Q: What surface of the target does this binder cover?

A: The target is protein-L-isoaspartate O-methyltransferase from Bacillota, an enzyme of a family that repairs damaged aspartyl residues in proteins. The binder, a 113-residue nanobody, sits over one end of a helix, the loop that follows it and a neighboring strand, with a second loop at the edge. The patch is mostly greasy, with a tyrosine-rich helix and some exposed backbone.

Q: Here are the starting sequences, numbered sequentially along each chain.
Target: MRSAGEKKLYRFFKNLDRSLFIDNEYKAYAHIDSALPIGHGQTISQPSLVYTMTLRLELNKELKVLEVGTGSGYQTAFLAEFAGEVYTVERIEELSIKAKQRLESLGYRNIFYKIGDGSMGWQEHQPFDRIIVTAAAVRIPDPLLGQLKPGGKMIIPVGSRGIQNLLLINKDQNGRITSEALEPVLFVELKGSYGWSKDYDMENP
Starting nanobody: QVQLQESGGGLVQPGGSLRLSCAASGTIFFDGFVGWYRQAPGKERELVASIIDLSITIYAESVEGRFTISRDNVKNTLYLQMNSLKPEDTAMYYCRDEVTGSWGQGTQVTVSS

Structure prediction before any mutation:
Amino acid sequence: MRSAGEKKLYRFFKNLDRSLFIDNEYKAYAHIDSALPIGHGQTISQPSLVYTMTLRLELNKELKVLEVGTGSGYQTAFLAEFAGEVYTVERIEELSIKAKQRLESLGYRNIFYKIGDGSMGWQEHQPFDRIIVTAAAVRIPDPLLGQLKPGGKMIIPVGSRGIQNLLLINKDQNGRITSEALEPVLFVELKGSYGWSKDYDMENP
Amino acid sequence: QVQLQESGGGLVQPGGSLRLSCAASGTIFFDGFVGWYRQAPGKERELVASIIDLSITIYAESVEGRFTISRDNVKNTLYLQMNSLKPEDTAMYYCRDEVTGSWGQGTQVTVSS
């Protein structure tokens, strides 16, 4: 059974042109339902996965959302369309600046941008009704759990480099954390103090 | 540290075939985003073929149906099988690990009548 909100999300998903978020040779392949490289060791997410993650967050215009990993801004557009306010953190300055330019060009005025360590969340604006992490963590970062409101939800990929599970995290009114594994996924590594803070594959002499 | 080494290039007649190989060493291996690019004299480097996600392949329109990208995860090697070669395919061919952004040194393919 599809709600009116789910129908609006599906229509938005069908109509948002992912190529608007890609500046490299992969732009011509934006229609493929897969993650694509966008430079800096990062990817733009698979469209159907972005749809599923947005759906499972259960957004409405009264909610405040933290996004860890702005990336291309593609997921961010979904959040901004259906949430009240979006706070998005990106470690890589060039990606953040480009995502901001794209999202402002699309008319979004409810997005707040930070360049920094997203594994630490965004303390100045906590707590958040929803948290979405678009990079894989070894474990759920403690700061993100702390910044999630009672009654809030978090979606985060957790696992090793070769295989992760997308988790839906619920915090109840008493602060108790429960989790549900949704599906296997393959995201780029979450970097930062509460992620993979040192990448031996890239910097290890 | 990623090191990529292409091989298998050479001189070939139009209509001929070549198989390019790209061996990866260090901590990188070809179970992520990988691709073959080429650069002809005086032209920009272009994507030729790519394996994205688990097993999805993409091909430039100019090579679709003639080239086949594949990989052998045991040997940590990426391949490009090039059939029905044309003079327009003449270029330096490079493999790339799209995750790290690392490039190989390239292998020359020359197709001349």
């Amino acid at each position: 059974m599809r709600s009116a909100g789910e129908k609006k999300l599906y229509r938005f998903f069908k109509n948002l042109d992912r190529s608007l978020f890609i500046d490299n040779e992969y732009k011509a392949y934006a229609h493929i339902d897969s993650a694509l490289p966008i430079g800096h060791g990062q990817t733009i997410s698979q469209p159907s996965l972005v749809y599923t993650m947005t759906l499972r967050l259960e957004l409405n215009k009264e909610l405040k959302v933290l996004e860890v990993g702005t990336g291309s801004g593609y997921q961010t557009a979904f959040l901004a369309e259906f949430a009240g306010e979006v706070y998005t953190v990106e470690r890589i300055e060039e990606l953040s600046i480009k995502a901001k330019q794209r999202l402002e060009s699309l008319g979004y005025r409810n997005i707040f941008y930070k360049i920094g360590d997203g594994s630490m969340g965004w303390q100045e604006h906590q707590p958040f009704d929803r948290i979405i992490v678009t990079a894989a963590a070894v474990r759920i970062p403690d700061p993100l759990l702390g910044q999630l409101k009672p009654g809030g939800k978090m979606i985060i990929p957790v696992g090793s480099r070769g295989i992760q599970n997308l988790l839906l995290i619920n915090k109840d009114q008493n602060g108790r954390i429960t989790s549900e594994a949704l599906e296997p996924v393959l995201f780029v590594e979450l970097k930062g103090s509460y992620g993979w803070s040192k990448d031996y594959d890239m910097e290890n002499p | 540290q990623v090191q990529l080494q292409e091989s298998g290039g050479g001189l070939v007649q139009p209509g001929g075939s070549l198989r390019l190989s790209c061996a990866a060493s260090g901590t990188i291996f070809f179970d992520g985003f990988v691709g073959w690019y080429r650069q002809a004299p005086g032209k920009e480097r272009e994507l030729v073929a790519s394996i994205i996600d688990l097993s999805i392949t993409i091909y430039a329109e100019s090579v679709e149906g003639r080239f086949t990208i594949s990989r052998d995860n045991v040997k940590n090697t990426l391949y490009l099988q090039m059939n029905s070669l044309k003079p327009e395919d003449t270029a330096m061919y490079y493999c790339r690990d799209e995750v790290t952004g690392s490039w190989g040194q390239g292998t020359q393919v020359t197709v001349s009548s």

A: Everything said here about structure and binding is computed: a model scores predicted interfaces, and no measurement stands behind it. In the starting model, CDR1 F33 lies against target A35, P37 and T43, framework L47 against Y26 and Y29, and CDR3 E98 against Y26 and P37.

Q: Take I56→R first. I56, in CDR2, only grazes target I32 and S34. Does the mutation make this nanobody a weaker binder of the target?

A: No, predicted binding is about unchanged, and the starting design remains the running best. R56 rests on I32 and hydrogen-bonds to the backbone of D33. Those contacts bring no predicted gain, perhaps because this spot is at the margin of the interface.

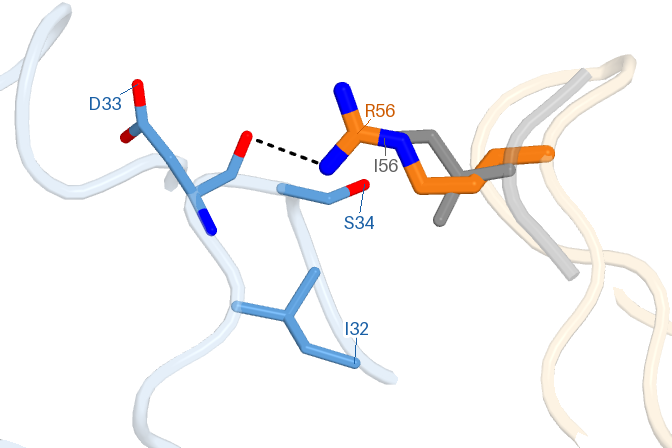
I56→R near target I32, D33 and S34, with the old side chain in gray, the new one in orange and the target's residues in blue. In every panel, a dashed line is a polar contact in that particular model; the text follows the consensus of the predictions, so the two can differ.

Q: Next, a double mutant in CDR2: I56→S with I58→Y. I58 packs against target Y26, Y29 and I32. After these mutations, is binding to the target going down?

A: Yes, it is predicted to go down, by a large margin, so the running best stays. The model no longer places this mutant confidently, so there are no contacts to explain the drop. The larger, more polar tyrosine may fit poorly where I58 sat, but the pair doesn't separate the two mutations.

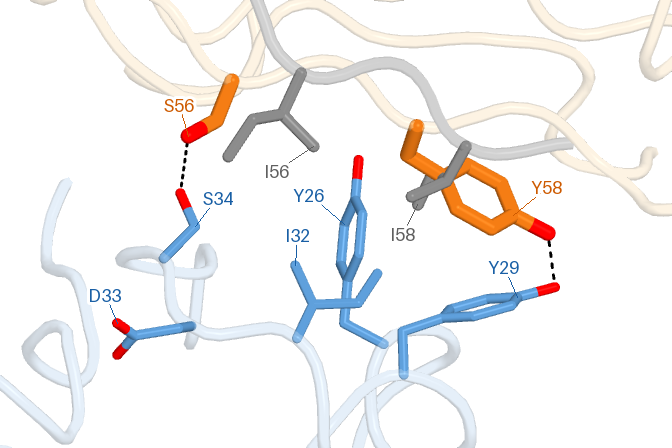
I56→S and I58→Y near target Y26, Y29, I32, D33 and S34.

Q: I58→Y again, now with F33→I in CDR1. F33 packs on target A35, P37 and T43. How does binding shift, if at all?

A: It shifts sharply downward in the prediction, and the running best is kept. Again the modelled pose is too uncertain to read contacts from. I58→Y is common to both large losses, which makes it a suspect, but losing the aromatic ring of F33 could matter too.

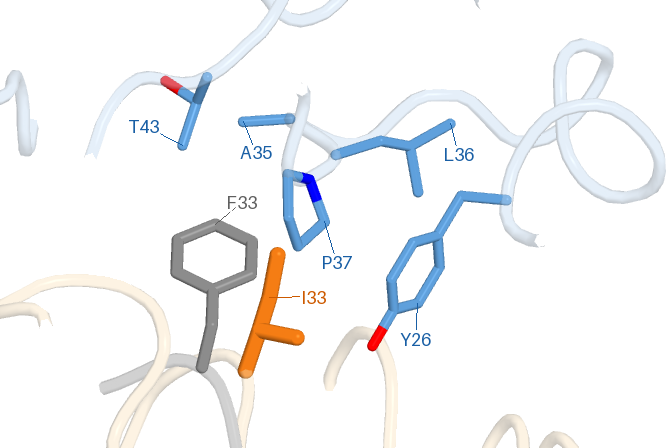
F33→I near target Y26, A35, L36, P37 and T43.

Q: Now S50→G with D53→T, both in CDR2. S50 touches and hydrogen-bonds to target Y26; D53 hydrogen-bonds to S34. Is this mutant a weaker binder?

A: No, its predicted binding is about level, and it isn't carried forward. G50 makes no lasting contact and T53 only brushes S34. Small gains elsewhere, such as F33 and I52 reaching L36, may offset the lost hydrogen bonds.

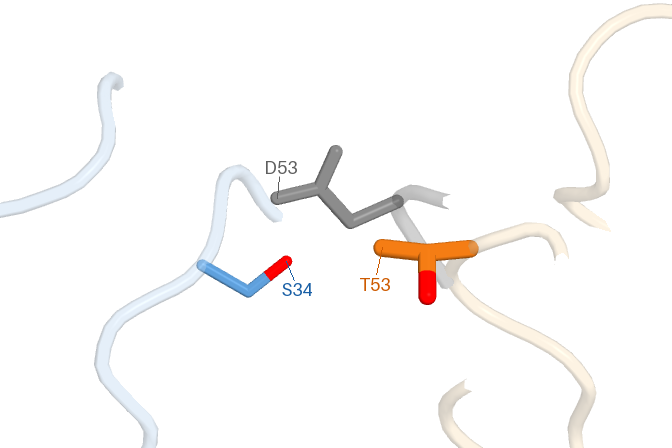
D53→T near target S34.

Q: In CDR3, consider E98→W with G101→E. E98 packs on target Y26 and P37 and hydrogen-bonds to Y26, while G101 touches nothing steadily. Is binding going down after these mutations?

A: No, it is predicted to go up, and by a lot; this mutant becomes the running best. W98 keeps the hydrogen bond to Y26 and covers N24, Y26, P37 and G39. E101 hydrogen-bonds to the backbone of H40 and G41. A broad aromatic surface and a new polar contact both suit this area, though the pair doesn't show how much each contributes.

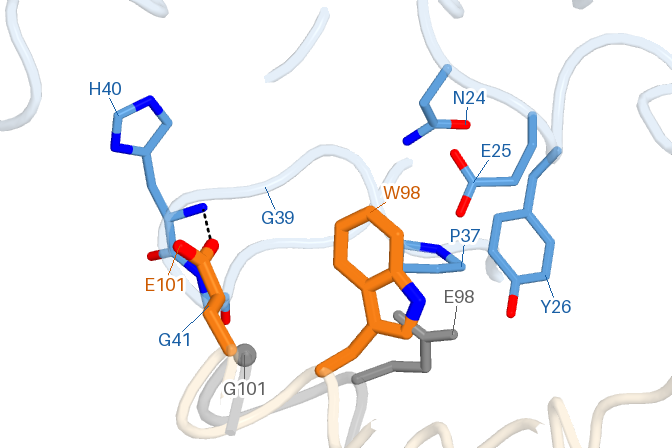
E98→W and G101→E near target N24, E25, Y26, P37, G39, H40 and G41.

Q: With W98 and E101 in place, try I52→L and D53→Q in CDR2. I52 packs on target Y26, I32 and L36; D53 now just skims S34. How does binding shift?

A: It shifts upward in the prediction, and both mutations are carried forward. L52 stays against Y26 and L36, while Q53 packs on L186 and hydrogen-bonds to its backbone. The likely gain is that longer, uncharged Q53 reaches a loop that D53 didn't, but L52 may share the credit.

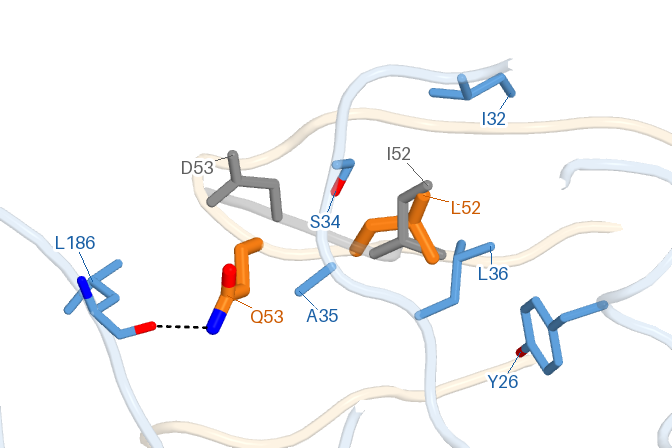
I52→L and D53→Q near target Y26, I32, S34, A35, L36 and L186.

Q: Does I58→V, alone, make the running best a weaker binder? I58 packs on target Y26, Y29 and I32.

A: No, predicted binding is about the same, and I58 is retained. V58 still packs on Y29 and I32 but gives up Y26. Valine is smaller yet still greasy, which probably explains why the change is tolerated.

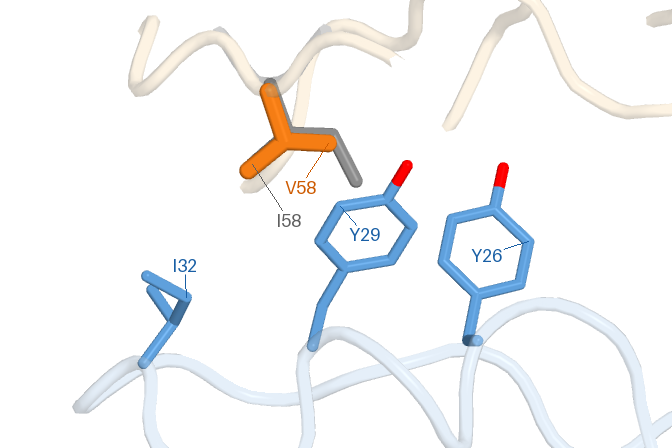
I58→V near target Y26, Y29 and I32.

Q: Next, D31→E in CDR1 with L52→W in CDR2. D31 has no steady contact; L52 packs on target Y26 and L36. Is binding going down?

A: Yes, far down by prediction, and the running best stands. E31 merely grazes R161 and E189. W52 leaves Y26 and L36 for A35 and L186, and the hydrogen bonds from Q53 to L186 and from W98 to Y26 disappear. The bulk of tryptophan probably disturbs its neighbors, though D31→E isn't ruled out as a contributor.

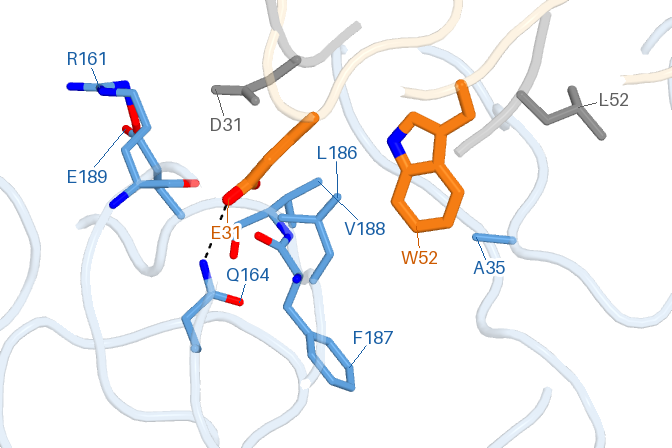
L52→W and D31→E near target A35, R161, Q164, L186, F187, V188 and E189.

Q: What about F33→Y in CDR1 with Y59→S in CDR2? F33 packs on target A35, L36, P37 and T43, and the backbone of Y59 hydrogen-bonds to Y29. How does binding shift?

A: It is predicted to shift downward, so neither mutation is kept. Y33 gains a hydrogen bond to the backbone of A35 but no longer packs on L36; S59 barely meets Y29, and I58 loses I32. The added hydroxyl may sit less comfortably in a greasy spot, but the two mutations can't be told apart.

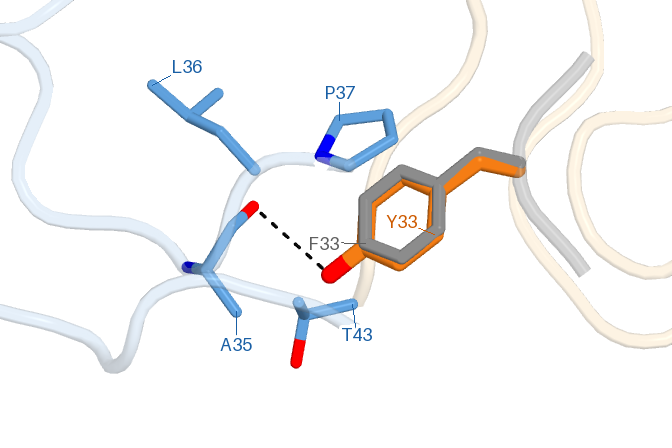
F33→Y near target A35, L36, P37 and T43.

Q: L54→Y is a single mutation in CDR2, where L54 only skims target L186. Does it weaken the binder?

A: No, the mutant is predicted to bind better and becomes the running best. Y54 now packs on L186. As the only mutation, it takes the credit: the larger aromatic side chain probably covers that leucine more fully.

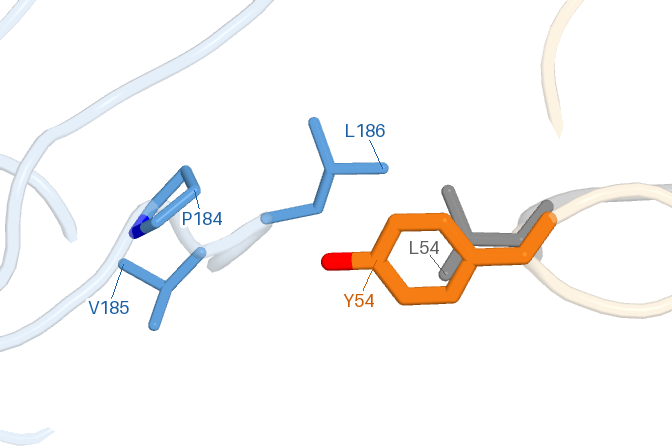
L54→Y near target P184, V185 and L186.

Q: With Y54 present, I58→V comes up again. I58 still packs on target Y26, Y29 and I32. Is binding going down this time?

A: No, it stays about level in the prediction, and I58 remains. V58 again holds Y29 and I32 without Y26, so a smaller greasy residue seems adequate in this background too.

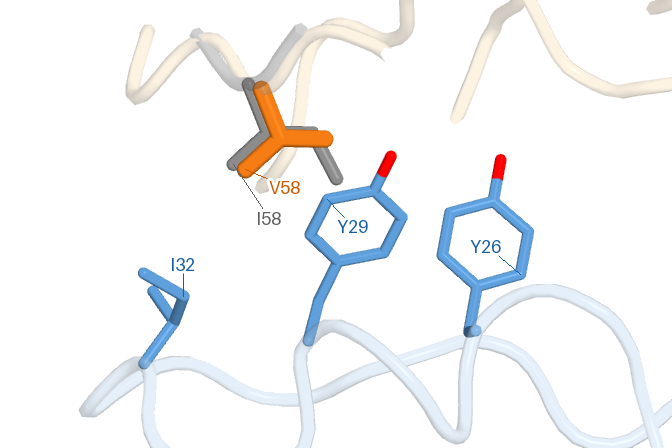
I58→V near target Y26, Y29 and I32, in the background that carries Y54.

Q: How does binding shift with S55→D in CDR2, where S55 has no steady target contact?

A: It hardly shifts at all by prediction, and the mutation isn't adopted. D55 touches nothing steadily either, which fits the flat result, although the backbone hydrogen bond from Y59 to target Y29 is lost.

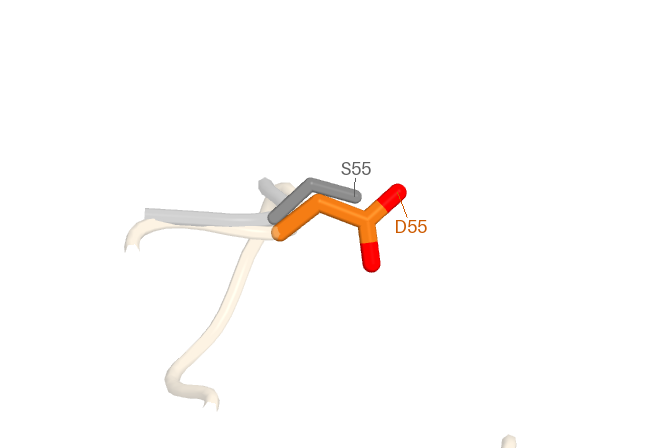
S55→D, with no target residue close enough to be drawn.

Q: Now I56→K in CDR2 with E101→Y in CDR3. I56 brushes target D33 and S34; E101 packs on G39 and hydrogen-bonds to the backbone of H40 and G41. Is this mutant a weaker binder?

A: Yes, weaker by prediction, and the running best holds. K56 packs on I32, and Y101 packs on G39 and hydrogen-bonds to its backbone, but the links to H40 and G41 are gone. R96 gains a salt bridge to E25, yet that doesn't rescue the mutant. Losing E101's polar reach is a plausible cause, not an isolated one.

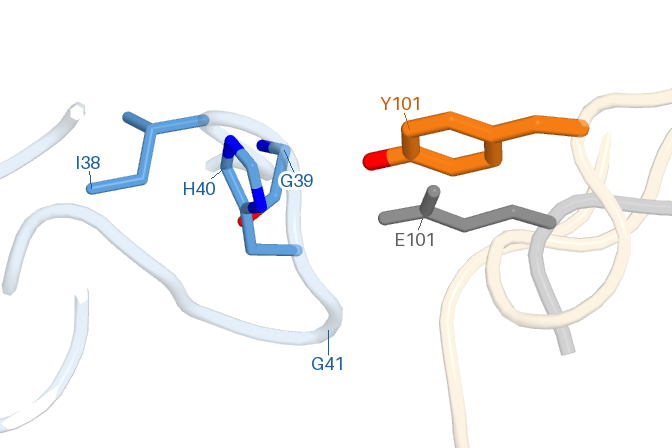
E101→Y near target I38, G39, H40 and G41.

Q: Take Q53→I in CDR2 with W98→I in CDR3. Q53 hydrogen-bonds to the backbone of target L186; W98 packs on Y26, P37 and G39 and hydrogen-bonds to Y26. Is binding going down?

A: Yes, it is predicted to go down, and both original residues stay. I53 packs on L186 but can't hydrogen-bond through its side chain. I98 keeps Y26 and P37 while losing G39 and the hydrogen bond. Both changes trade polar contact for plain grease, so either could be responsible.

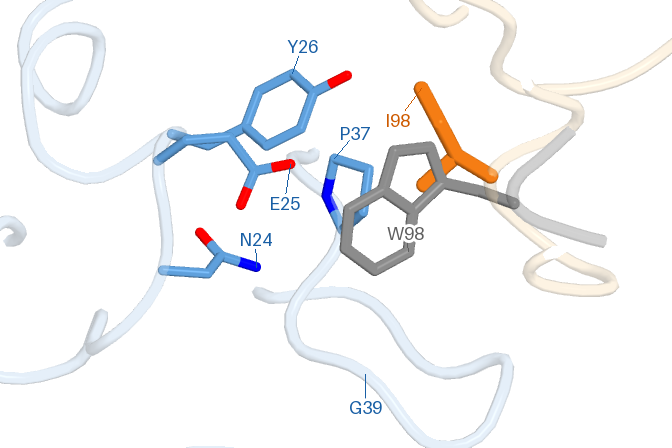
W98→I near target N24, E25, Y26, P37 and G39.

Q: How does binding shift with L52→V alone, given that L52 packs on target Y26 and L36?

A: Downward, the model predicts, so L52 is kept. V52 only grazes Y26, S34, A35 and L36. Q53 picks up contacts with A35, but they don't make up the difference. The shorter side chain probably fills the space less well.

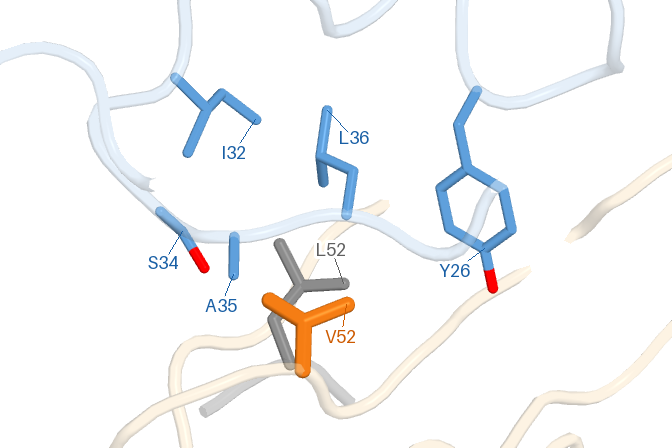
L52→V near target Y26, I32, S34, A35 and L36.

Q: Does S50→Y in CDR2, together with E101→Q in CDR3, weaken the binder? S50 touches and hydrogen-bonds to target Y26; E101 packs on G39 and bonds to the backbone of H40 and G41.

A: Yes, far weaker by prediction, and the running best is unchanged. The model finds no reliable placement, so contacts can't explain the loss. A bulky tyrosine replacing small S50 is one possible cause; the loss of E101's charge is another.

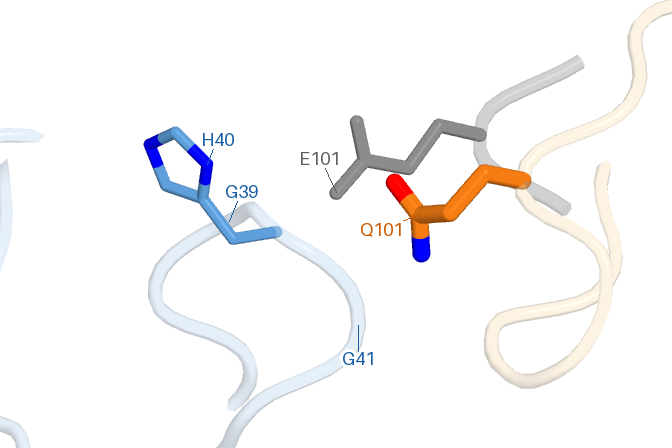
E101→Q near target G39, H40 and G41.

Q: Last, F33→Q in CDR1 with E101→D in CDR3. F33 packs on target A35, P37 and T43, and E101 has the contacts just described. Does binding go down?

A: Yes, predicted binding falls, and the mutant is set aside. Q33 packs on L36 and P37 and hydrogen-bonds to the backbone of A35, but leaves T43. D101 makes no steady contact, probably because it is one carbon shorter than glutamate. The pair leaves the blame shared.

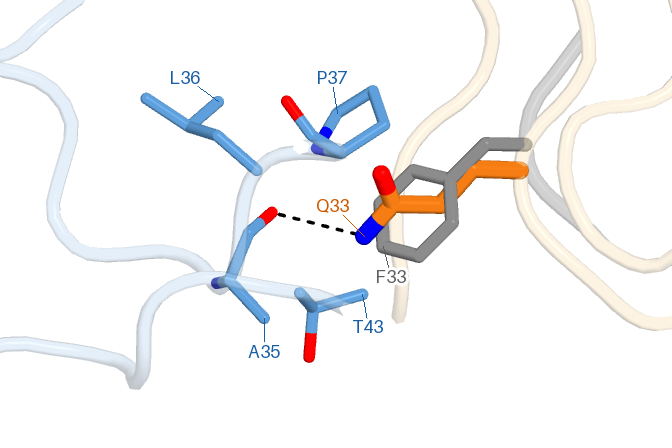
F33→Q near target A35, L36, P37 and T43.

Q: Which design ends up as the overall best?

A: The one carrying I52→L, D53→Q, L54→Y, E98→W and G101→E, predicted to bind far better than the start.
Final nanobody: QVQLQESGGGLVQPGGSLRLSCAASGTIFFDGFVGWYRQAPGKERELVASILQYSITIYAESVEGRFTISRDNVKNTLYLQMNSLKPEDTAMYYCRDWVTESWGQGTQVTVSS

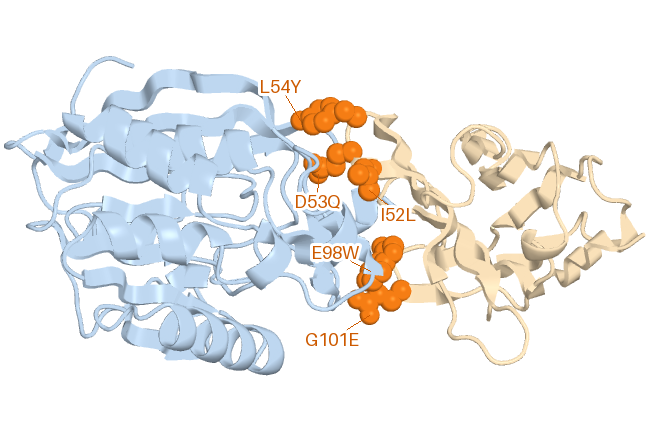
The whole final complex, target in pale blue and binder in pale orange, with the side chains that differ from the start as orange spheres.

Q: So what does this target want from a binder?

A: The predictions favor a greasy, well-fitted center with polar contacts at its edges. At 98, a broad aromatic that can also hydrogen-bond suits target Y26, P37 and G39. At 101, glutamate reaches the backbone of H40 and G41; every replacement tried there came with a loss, though always beside another mutation. At 52, leucine is favored over valine, and tryptophan looks too large, though it was tried only with D31→E. At 54, tyrosine covers L186 better than leucine does, while Q53 offers that residue's backbone a hydrogen bond.

Position 58 accepts isoleucine or valine against Y29 and I32; tyrosine is best avoided, with the caution that it never appeared alone. Phenylalanine at 33 is the safest choice against A35, P37 and T43, since isoleucine, tyrosine and glutamine all accompanied losses in double mutants. Position 50 seems to want a small residue: glycine was tolerated in a pair, whereas tyrosine came with a collapse. Positions 55 and 56 look less promising, since S55→D and I56→R each left predicted binding about where it was.